Researcher: The target is the Holliday junction branch migration complex subunit RuvA from Gammaproteobacteria, part of the machinery that moves DNA junctions during recombination. The binder is a nanobody. Both chains are numbered sequentially.

Target sequence: MIGSLKGRLLAVEPPMILLDVHGVGFELQLPLSDLSDLPGLGGELKVSTQLVQREDELNLYGFRKTADRAWFRELIRVPGIGPKLALNIVSQSGVAEFAEQIQAGDVKALTRLPGIGPKTASRLIVEMRGRLEAVPAHGESSAANLALKALTGLGYTPVEAVRMLKQVGDPGGRDVEELVREALSGGVAAS

Starting nanobody: QVQLVESGGGLVQPGGSLRLSCAASGFTYDDFVMGWYRQAPGKQRELVARFFRSGSTRYADSVKGRFTISGDNAKNTVYLQMNSLKPEDTAVYYCNAFGVDFAGGLTIITYWGQGTQVTVSS

Predicted starting complex, target first:
């Protein structure tokens, strides 16, 4: 609904800020890490936002990094993870570092985050590992890697591009244009 | 377009030292985990060390106290200082990076370098 806002910082009342967007004052809740790195009052700020409805309240959460917003969205889907705890997790860990801990099944590392005990850490691993898909992108130059780059250049996400190429079969010995054409045909035929 | 370029491998005597470096380019993600893996002939590729953007590190048990990973987040470069090298450290060392993509769900996208040979032999 509201995915991002760009405006001028009017007030800071932690964890809340008031952002003026063309005369409209938006109240946002930010992770502590973003609150510590704000511009001065009147300074310009762009945030990625997530509207959350809980009970009879609407709360708008803001993030300086788009990756942190995406983490927040996935975290609040885990049973037992509310918006306050999700903000704390986002504040204390980078998205790639957290994903590594989930993939490694590292309960100990996760329990170092405020508000996360062993039970919650185990639930995070189970719930989020099923949502995290590891997609190898080989560093060796190959037609498959170049085809992936071509598809992302056409506007597909890396995830979509990999799925499309996976359906083409063995890329060995084929040129980039052939792989891209087949991926686009297979993606259409498969959907 | 993502490329990882390793350097610094070579032949060294037991007890010697080498320093590996890896420069990354072409990333489109805001955050990455970088690190080193190694693969000896006939063995599976194994983690050696990871460097997190936070400055935190992770090491395999077999290299703790001997290897040190460091990095420059602004240059997307990581370094592996390898001290007290043993014949068992002989392997191809691969730079590794991964990011997380959210545009179709949560996906870890993993990138590998071409590898640099480290040989520990008298």
């Amino acid at each position: 609904m509201i995915g991002s806002l760009k405006g001028r910082l009017l007030a800071v009342e932690p964890p809340m800020i008031l952002l003026d967007v063309h005369g409209v004052g938006f109240e946002l809740q930010l992770p502590l890490s973003d609150l510590s790195d704000l511009p001065g009052l009147g300074g310009e700020l762009k945030v990625s936002t997530q509207l959350v409805q809980r009970e009879d309240e609407l709360n708008l959460y803001g993030f300086r990094k788009t990756a942190d917003r995406a983490w927040f969205r996935e975290l609040i889907r885990v049973p037992g993870i509310g918006p306050k705890l999700a903000l704390n997790i986002v504040s204390q860990s980078g998205v790639a570092e957290f994903a590594e801990q989930i993939q490694a099944g590292d309960v100990k590392a996760l329990t170092r985050l405020p508000g996360i005990g062993p039970k919650t850490a185990s639930r995070l691993i189970v719930e989020m590992r099923g949502r995290l898909e590891a997609v190898p992108a080989h560093g060796e130059s190959s037609a498959a890697n170049l085809a992936l780059k071509a598809l992302t250049g056409l506007g597909y996400t890396p995830v979509e591009a990999v799925r499309m190429l996976k359906q083409v079969g063995d890329p060995g010995g084929r040129d980039v244009e052939e792989l891209v054409r087949e991926a686009l045909s297979g993606g259409v035929a498969a959907s | 377009q993502v490329q990882l370029v390793e350097s610094g491998g070579g032949l060294v005597q037991p007890g010697g030292s080498l320093r590996l470096s890896c420069a990354a380019s072409g990333f489109t993600y805001d955050d990455f985990v970088m690190g080193w893996y190694r693969q000896a002939p006939g063995k599976q590729r194994e983690l050696v060390a990871r460097f997190f953007r936070s400055g935190s590190t992770r090491y395999a048990d077999s290299v703790k106290g001997r290897f040190t990973i460091s990095g420059d987040n602004a240059k997307n470069t990581v370094y592996l200082q390898m001290n007290s090298l043993k014949p068992e450290d002989t392997a191809v060392y691969y730079c590794n990076a991964f990011g997380v993509d959210f545009a179709g769900g949560l996906t870890i996208i993993t990138y590998w370098g071409q590898g640099t040979q480290v040989t520990v032999s008298s």

How does the starting design sit?

Modeller: Keep in mind that nothing here was assayed: the structures and every effect on binding are a model's predictions.

In the modelled pose, CDR1 and CDR2 face a helical, acidic patch of the target. The binder's Arg50 forms a salt bridge with the target's Glu100, Arg58 bridges Glu100 and Asp106, Phe52 lies against Glu97 and Glu100, and Ser54 hydrogen-bonds to Glu97. CDR3 does two jobs. Its Phe102 sits among the target's Ala67, Ala70, Trp71 and Val95, while residues 106 to 110 run beside the target strand at 133 to 137, pairing backbone to backbone.

Researcher: Start in CDR3, with L106F and I109F together. Leu106 touches the target's Glu74 and Leu132, and Ile109 touches Val135. Do larger aromatics help?

Modeller: Predicted binding is about unchanged, so the parent stays as it was. Phe106 reaches the target's Met128 and keeps Leu132, but loses Glu74 and the backbone pairing with Glu133. Phe109 has no lasting contact. The gains and losses may simply offset each other.

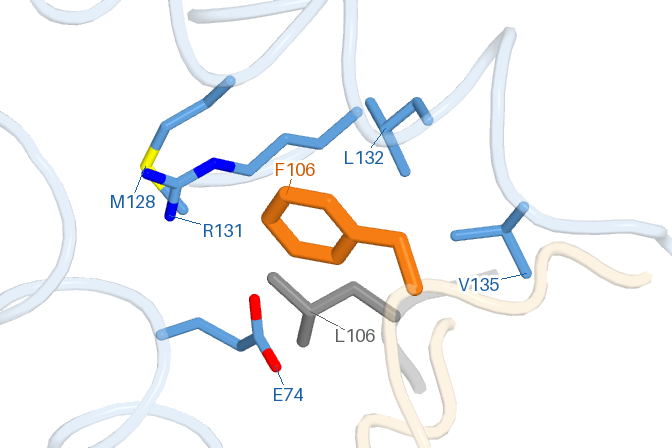
Close-up of L106F, old side chain gray and new one orange, with the target's Glu74, Met128, Arg131, Leu132 and Val135 in blue. Only one of the repeated predictions is pictured each time, with dashes for its possible hydrogen bonds; some don't hold up in repeat predictions, and the text doesn't count them.

Researcher: Next, F98L with D101S, also in CDR3. Phe98 lies on the target's Ala96 and Glu100; Asp101 touches Val159.

Modeller: This variant outperforms the parent in silico, and both mutations carry forward. Leu98 keeps both of Phe98's contacts with less bulk. Ser101 gives up Val159, but it also removes a negative charge near an acidic surface, which may help. The two changes were not separated, so neither earns the credit alone.

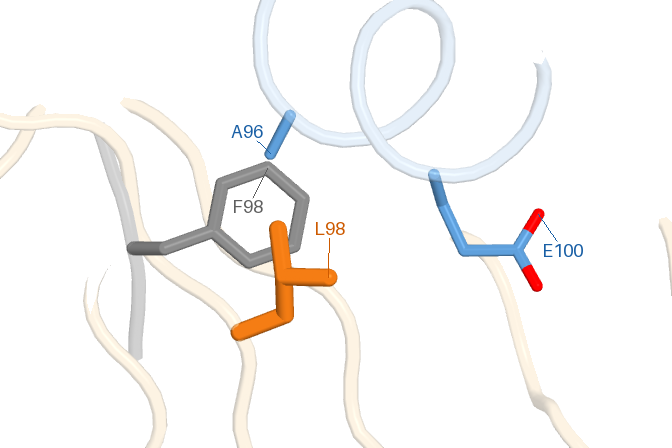
Close-up of F98L, with the target's Ala96 and Glu100.

Researcher: Now L106F again, this time with I108L. Ile108 sits against the target's Ala99, Gln103, Leu132 and Ala134, and its backbone pairs with Glu133 and Val135.

Modeller: The pair is predicted to improve binding, and it becomes part of the parent. Phe106 now touches the target's Glu74, Ala99, Met128 and Leu132, and its backbone pairs with Glu133. Leu108 keeps the strand pairing and most of its greasy contacts. A broad aromatic plausibly suits the mostly nonpolar surface at 106, but L106F made no difference alongside I109F, so the partner or the background matters too.

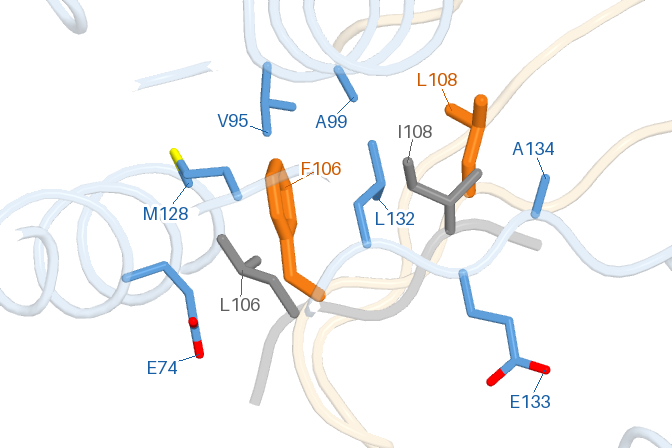
Close-up of I108L and L106F, with the target's Glu74, Val95, Ala99, Met128, Leu132, Glu133 and Ala134.

Researcher: Turn to CDR2: F52D, combined with G104Q in CDR3. Phe52 rests on the target's Glu97 and Glu100, and Gly104 lies lightly near Leu146, Lys149 and Ala150.

Modeller: Predicted binding is far weaker, and the parent is kept. The model finds no pose it trusts, so there are no new contacts to read. Asp52 would put a negative charge beside two glutamates, and repulsion is a likely contributor, though G104Q may share the blame.

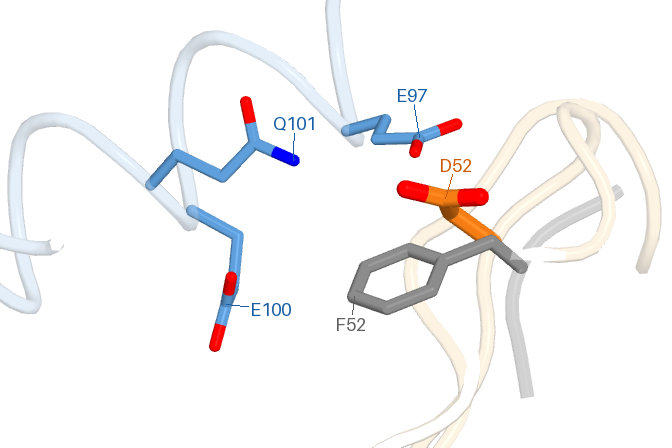
Close-up of F52D, laid onto the earlier design's pose, with the target's Glu97, Glu100 and Gln101.

Researcher: Then an uncharged side chain there: F52N, with S101N. Ser101 only grazes the target's Glu177.

Modeller: This one is also predicted to be severely damaging, so the parent stands. Again no reliable pose emerges. Asn52 avoids the added charge but lacks the broad nonpolar face of Phe52, which may be what the site misses. S101N came along, so that remains unproven.

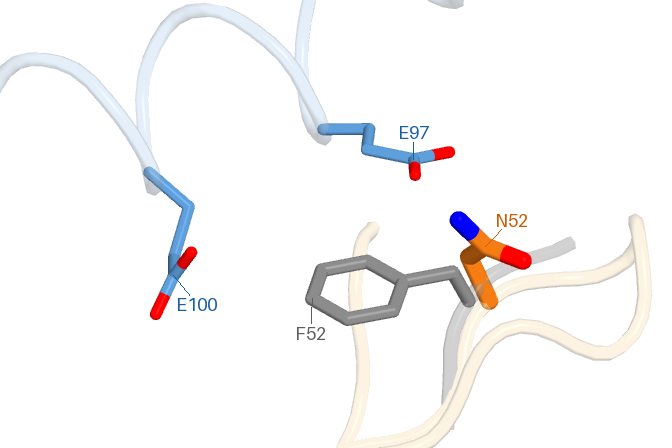
Close-up of F52N, laid onto the earlier design's pose, with the target's Glu97 and Glu100.

Researcher: What about F32I in CDR1 with R53S in CDR2? Phe32 lightly touches the target's Ala96, and Arg53 has no lasting contact.

Modeller: The predicted effect is positive, and both mutations are carried forward. Ile32 keeps the same light touch, and Ser53 comes just within reach of the target's Glu97. More changes nearby: the backbone of Ser54 now also hydrogen-bonds to Glu97, Phe106 gains Arg131, and Ile109 gains Val176. The direct contacts of the two mutated residues hardly explain the improvement.

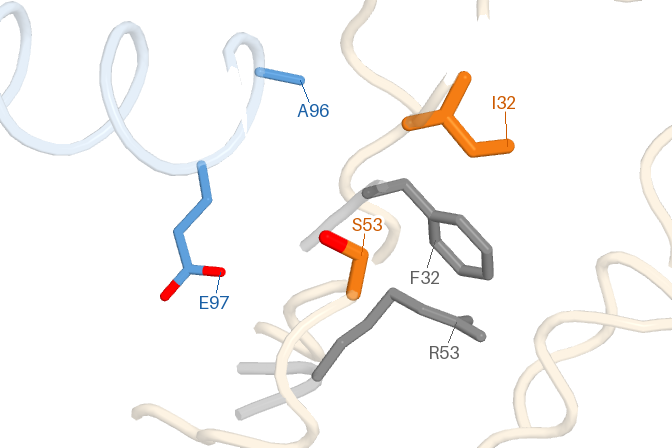
Close-up of F32I and R53S, with the target's Ala96 and Glu97.

Researcher: Try F102L with F106W in CDR3. Phe102 fills the space among the target's Ala67, Ala70, Trp71 and Val95; Phe106 covers Glu74, Met128, Arg131 and Leu132.

Modeller: The variant underperforms the parent, which is retained. Leu102 loses the target's Trp71 and Val95. Trp106 keeps its backbone pairing and gains Ala99, but loses Glu74. The smaller, non-aromatic Leu102 probably fills its site less well, although F106W could also contribute.

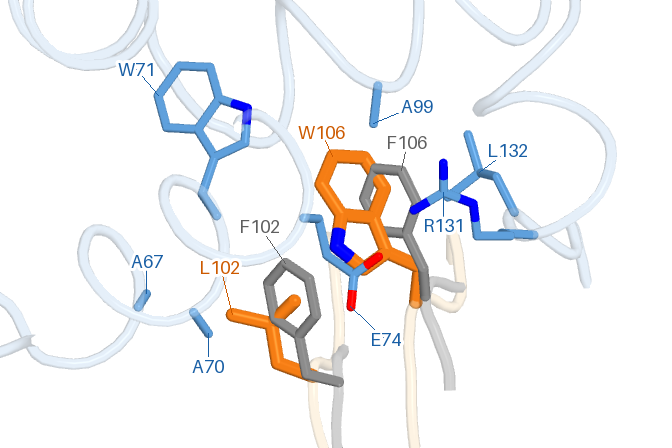
Close-up of F106W and F102L, with the target's Ala67, Ala70, Trp71, Glu74, Ala99, Arg131 and Leu132.

Researcher: Back to CDR2 with F52Y and S54E. Tyrosine keeps the ring at 52. Ser54 hydrogen-bonds to the target's Glu97 through both side chain and backbone.

Modeller: Binding is predicted to be greatly impaired, and the parent is unchanged. No dependable pose is found. Glu54 would face the target's Glu97 with like charge, a plausible cause, but the effect of F52Y cannot be separated from it.

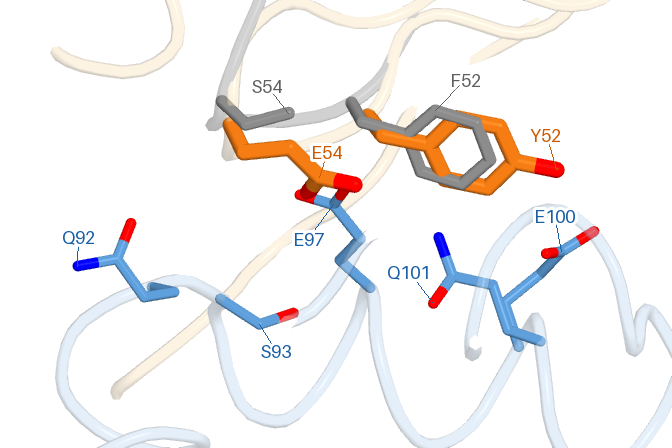
Close-up of F52Y and S54E, laid onto the earlier design's pose, with the target's Gln92, Ser93, Glu97, Glu100 and Gln101.

Researcher: In CDR3, S101G with F106P. Ser101 now hydrogen-bonds to the target's Glu177, and Phe106 pairs by backbone with Glu133.

Modeller: In silico it falls far behind the parent, which remains in place. The whole pose shifts. Gly101 has no side chain to hold Glu177, and Pro106 loses the target's Met128 and Arg131 along with the backbone pairing. Proline lacks the backbone N–H other residues offer, which probably hurts at a position beside a strand.

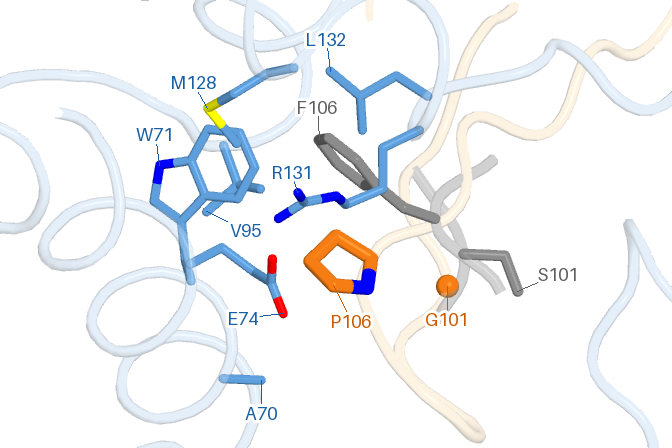
Close-up of F106P and S101G, with the target's Ala70, Trp71, Glu74, Val95, Met128, Arg131 and Leu132.

Researcher: And F52Y with F102W? Both positions stay aromatic.

Modeller: The predicted effect is strongly negative, so neither mutation is kept. Trp102 holds all of Phe102's contacts and adds the target's Glu74. Tyr52 still touches Glu97 and hydrogen-bonds to Glu100. Yet Ser54 loses its hydrogen bonds to Glu97, and Arg58 loses its salt bridge with Glu100. The extra polarity or bulk may disturb this network; the contacts don't show which mutation is responsible.

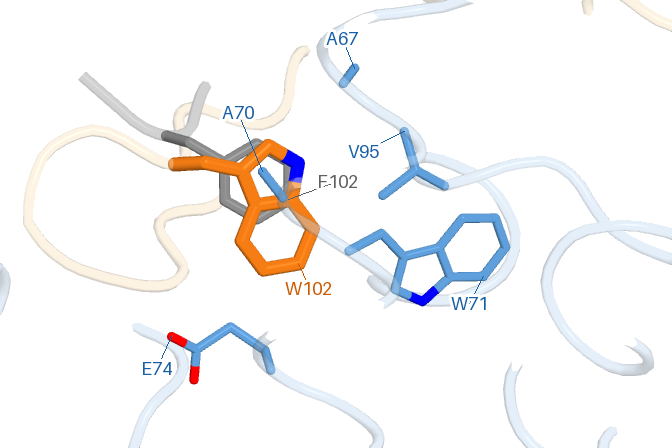
Close-up of F102W, with the target's Ala67, Ala70, Trp71, Glu74 and Val95.

Researcher: Next, S56Q in CDR2 with L108F in CDR3. Ser56 lightly touches the target's Glu97; Leu108 nestles against Ala99, Gln103, Leu132 and Ala134.

Modeller: Predicted binding drops sharply, leaving the parent as it was. There is no trustworthy pose to compare. Phe108 may be too large for a site that accepts leucine, but S56Q is an equally untested suspect.

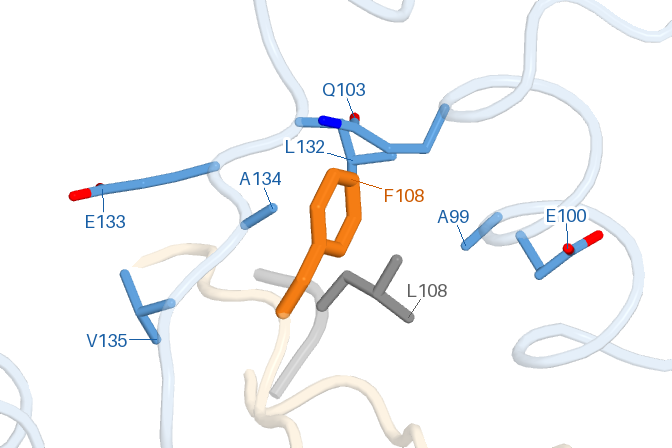
Close-up of L108F, laid onto the earlier design's pose, with the target's Ala99, Glu100, Gln103, Leu132, Glu133, Ala134 and Val135.

Researcher: How about V33I in CDR1 with L98F, which restores the original residue at 98? Val33 touches the target's Ala96 and Glu97, and Leu98 touches Glu100.

Modeller: The model predicts a heavy loss, and the parent holds. No pose is reliable. Both mutations add bulk around the target's Ala96 and Glu100, so crowding is possible, but the pair doesn't reveal which side chain matters.

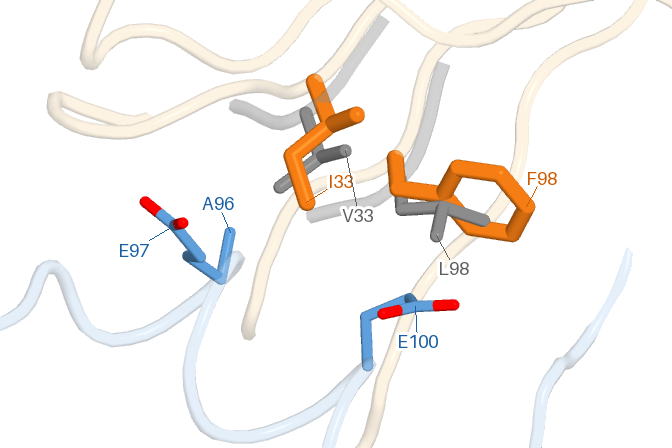
Close-up of V33I and L98F, with the target's Ala96, Glu97 and Glu100.

Researcher: Consider S54M with Y111T. Ser54 bonds to the target's Glu97, and Tyr111, at the end of CDR3, lies on Ala137.

Modeller: It is predicted to be highly damaging, and the parent is kept. The pose is again unreliable. Met54 cannot replace the serine side chain's hydrogen bond to Glu97, and Thr111 gives up an aromatic ring; either loss could contribute.

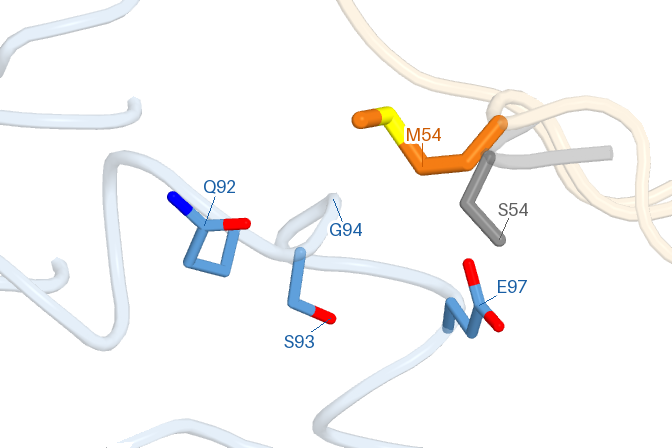
Close-up of S54M, with the target's Gln92, Ser93, Gly94 and Glu97.

Researcher: And R58Y with F102L? Arg58 bridges the target's Glu100 and Asp106.

Modeller: This variant is much weaker by prediction, so the parent doesn't change. No solid pose is available. Tyr58 lacks the positive charge that answers those two acids, a likely cost. F102L was also present in an earlier variant that lost ground, but never alone.

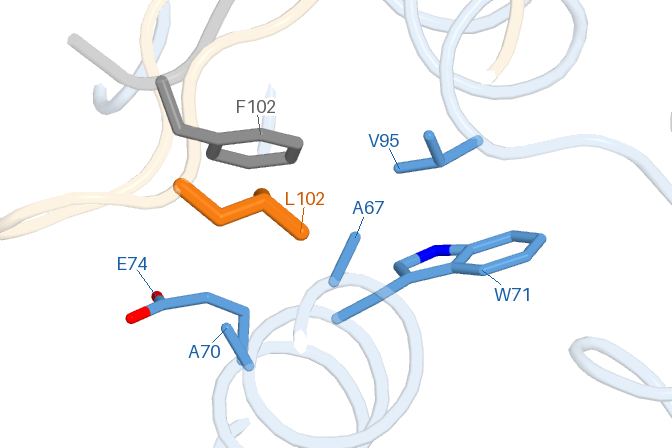
Close-up of F102L, with the target's Ala67, Ala70, Trp71, Glu74 and Val95.

Researcher: T28N in CDR1 with L108Y in CDR3? Thr28 hydrogen-bonds to the target's Asp175.

Modeller: It underperforms by a wide margin, and the parent stays. Asn28 only grazes Asp175. Tyr108 keeps its strand pairing and most contacts but loses the target's Ala99. Its larger, more polar side chain may suit this nonpolar site poorly, though the surviving contacts don't fully explain so large a drop.

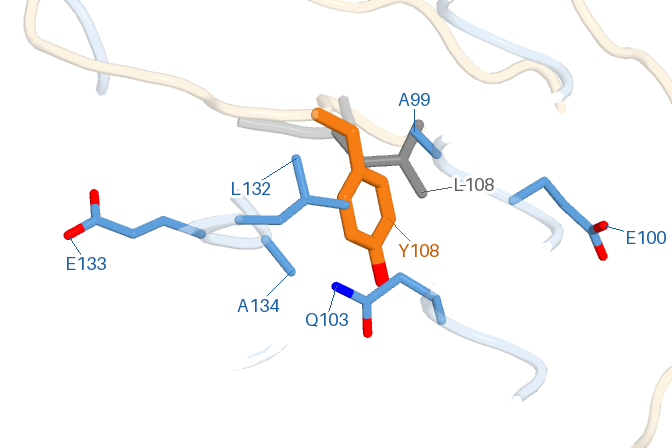
Close-up of L108Y, with the target's Ala99, Glu100, Gln103, Leu132, Glu133 and Ala134.

Researcher: So which design stands at the end?

Modeller: The parent carrying F32I, R53S, F98L, D101S, L106F and I108L. It is predicted to bind far better than the start, with moderate confidence in its interface.

Final nanobody: QVQLVESGGGLVQPGGSLRLSCAASGFTYDDIVMGWYRQAPGKQRELVARFFSSGSTRYADSVKGRFTISGDNAKNTVYLQMNSLKPEDTAVYYCNALGVSFAGGFTLITYWGQGTQVTVSS

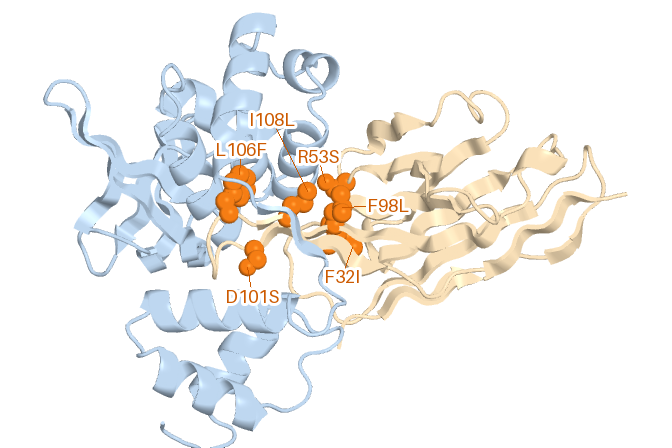
The whole final complex, target pale blue and nanobody pale orange, with the side chains that differ from the start as orange spheres.

Researcher: What does this target want from a binder?

Modeller: The predictions favor matching its acidic helices and its exposed strand separately. Against Glu97, Glu100 and Asp106, they favor Arg50 and Arg58 for charge, Ser54 for hydrogen bonding, and Phe52 for a nonpolar face. Every variant replacing Phe52 fell far behind, even with tyrosine, though always with a second mutation. Added acids at 52 or 54 look especially risky.

In CDR3, they favor Phe102 among Ala67, Ala70, Trp71 and Val95; neither leucine nor tryptophan appeared in a better variant. Position 106 favors phenylalanine, with proline best avoided beside the strand. Position 108 favors a mid-sized aliphatic residue: isoleucine served the start and leucine the final design, while variants with phenylalanine or tyrosine did badly. Small residues also look suitable at 101, where serine can reach Glu177. Since mutations came in pairs, these are leads for single-mutation tests, not settled rules.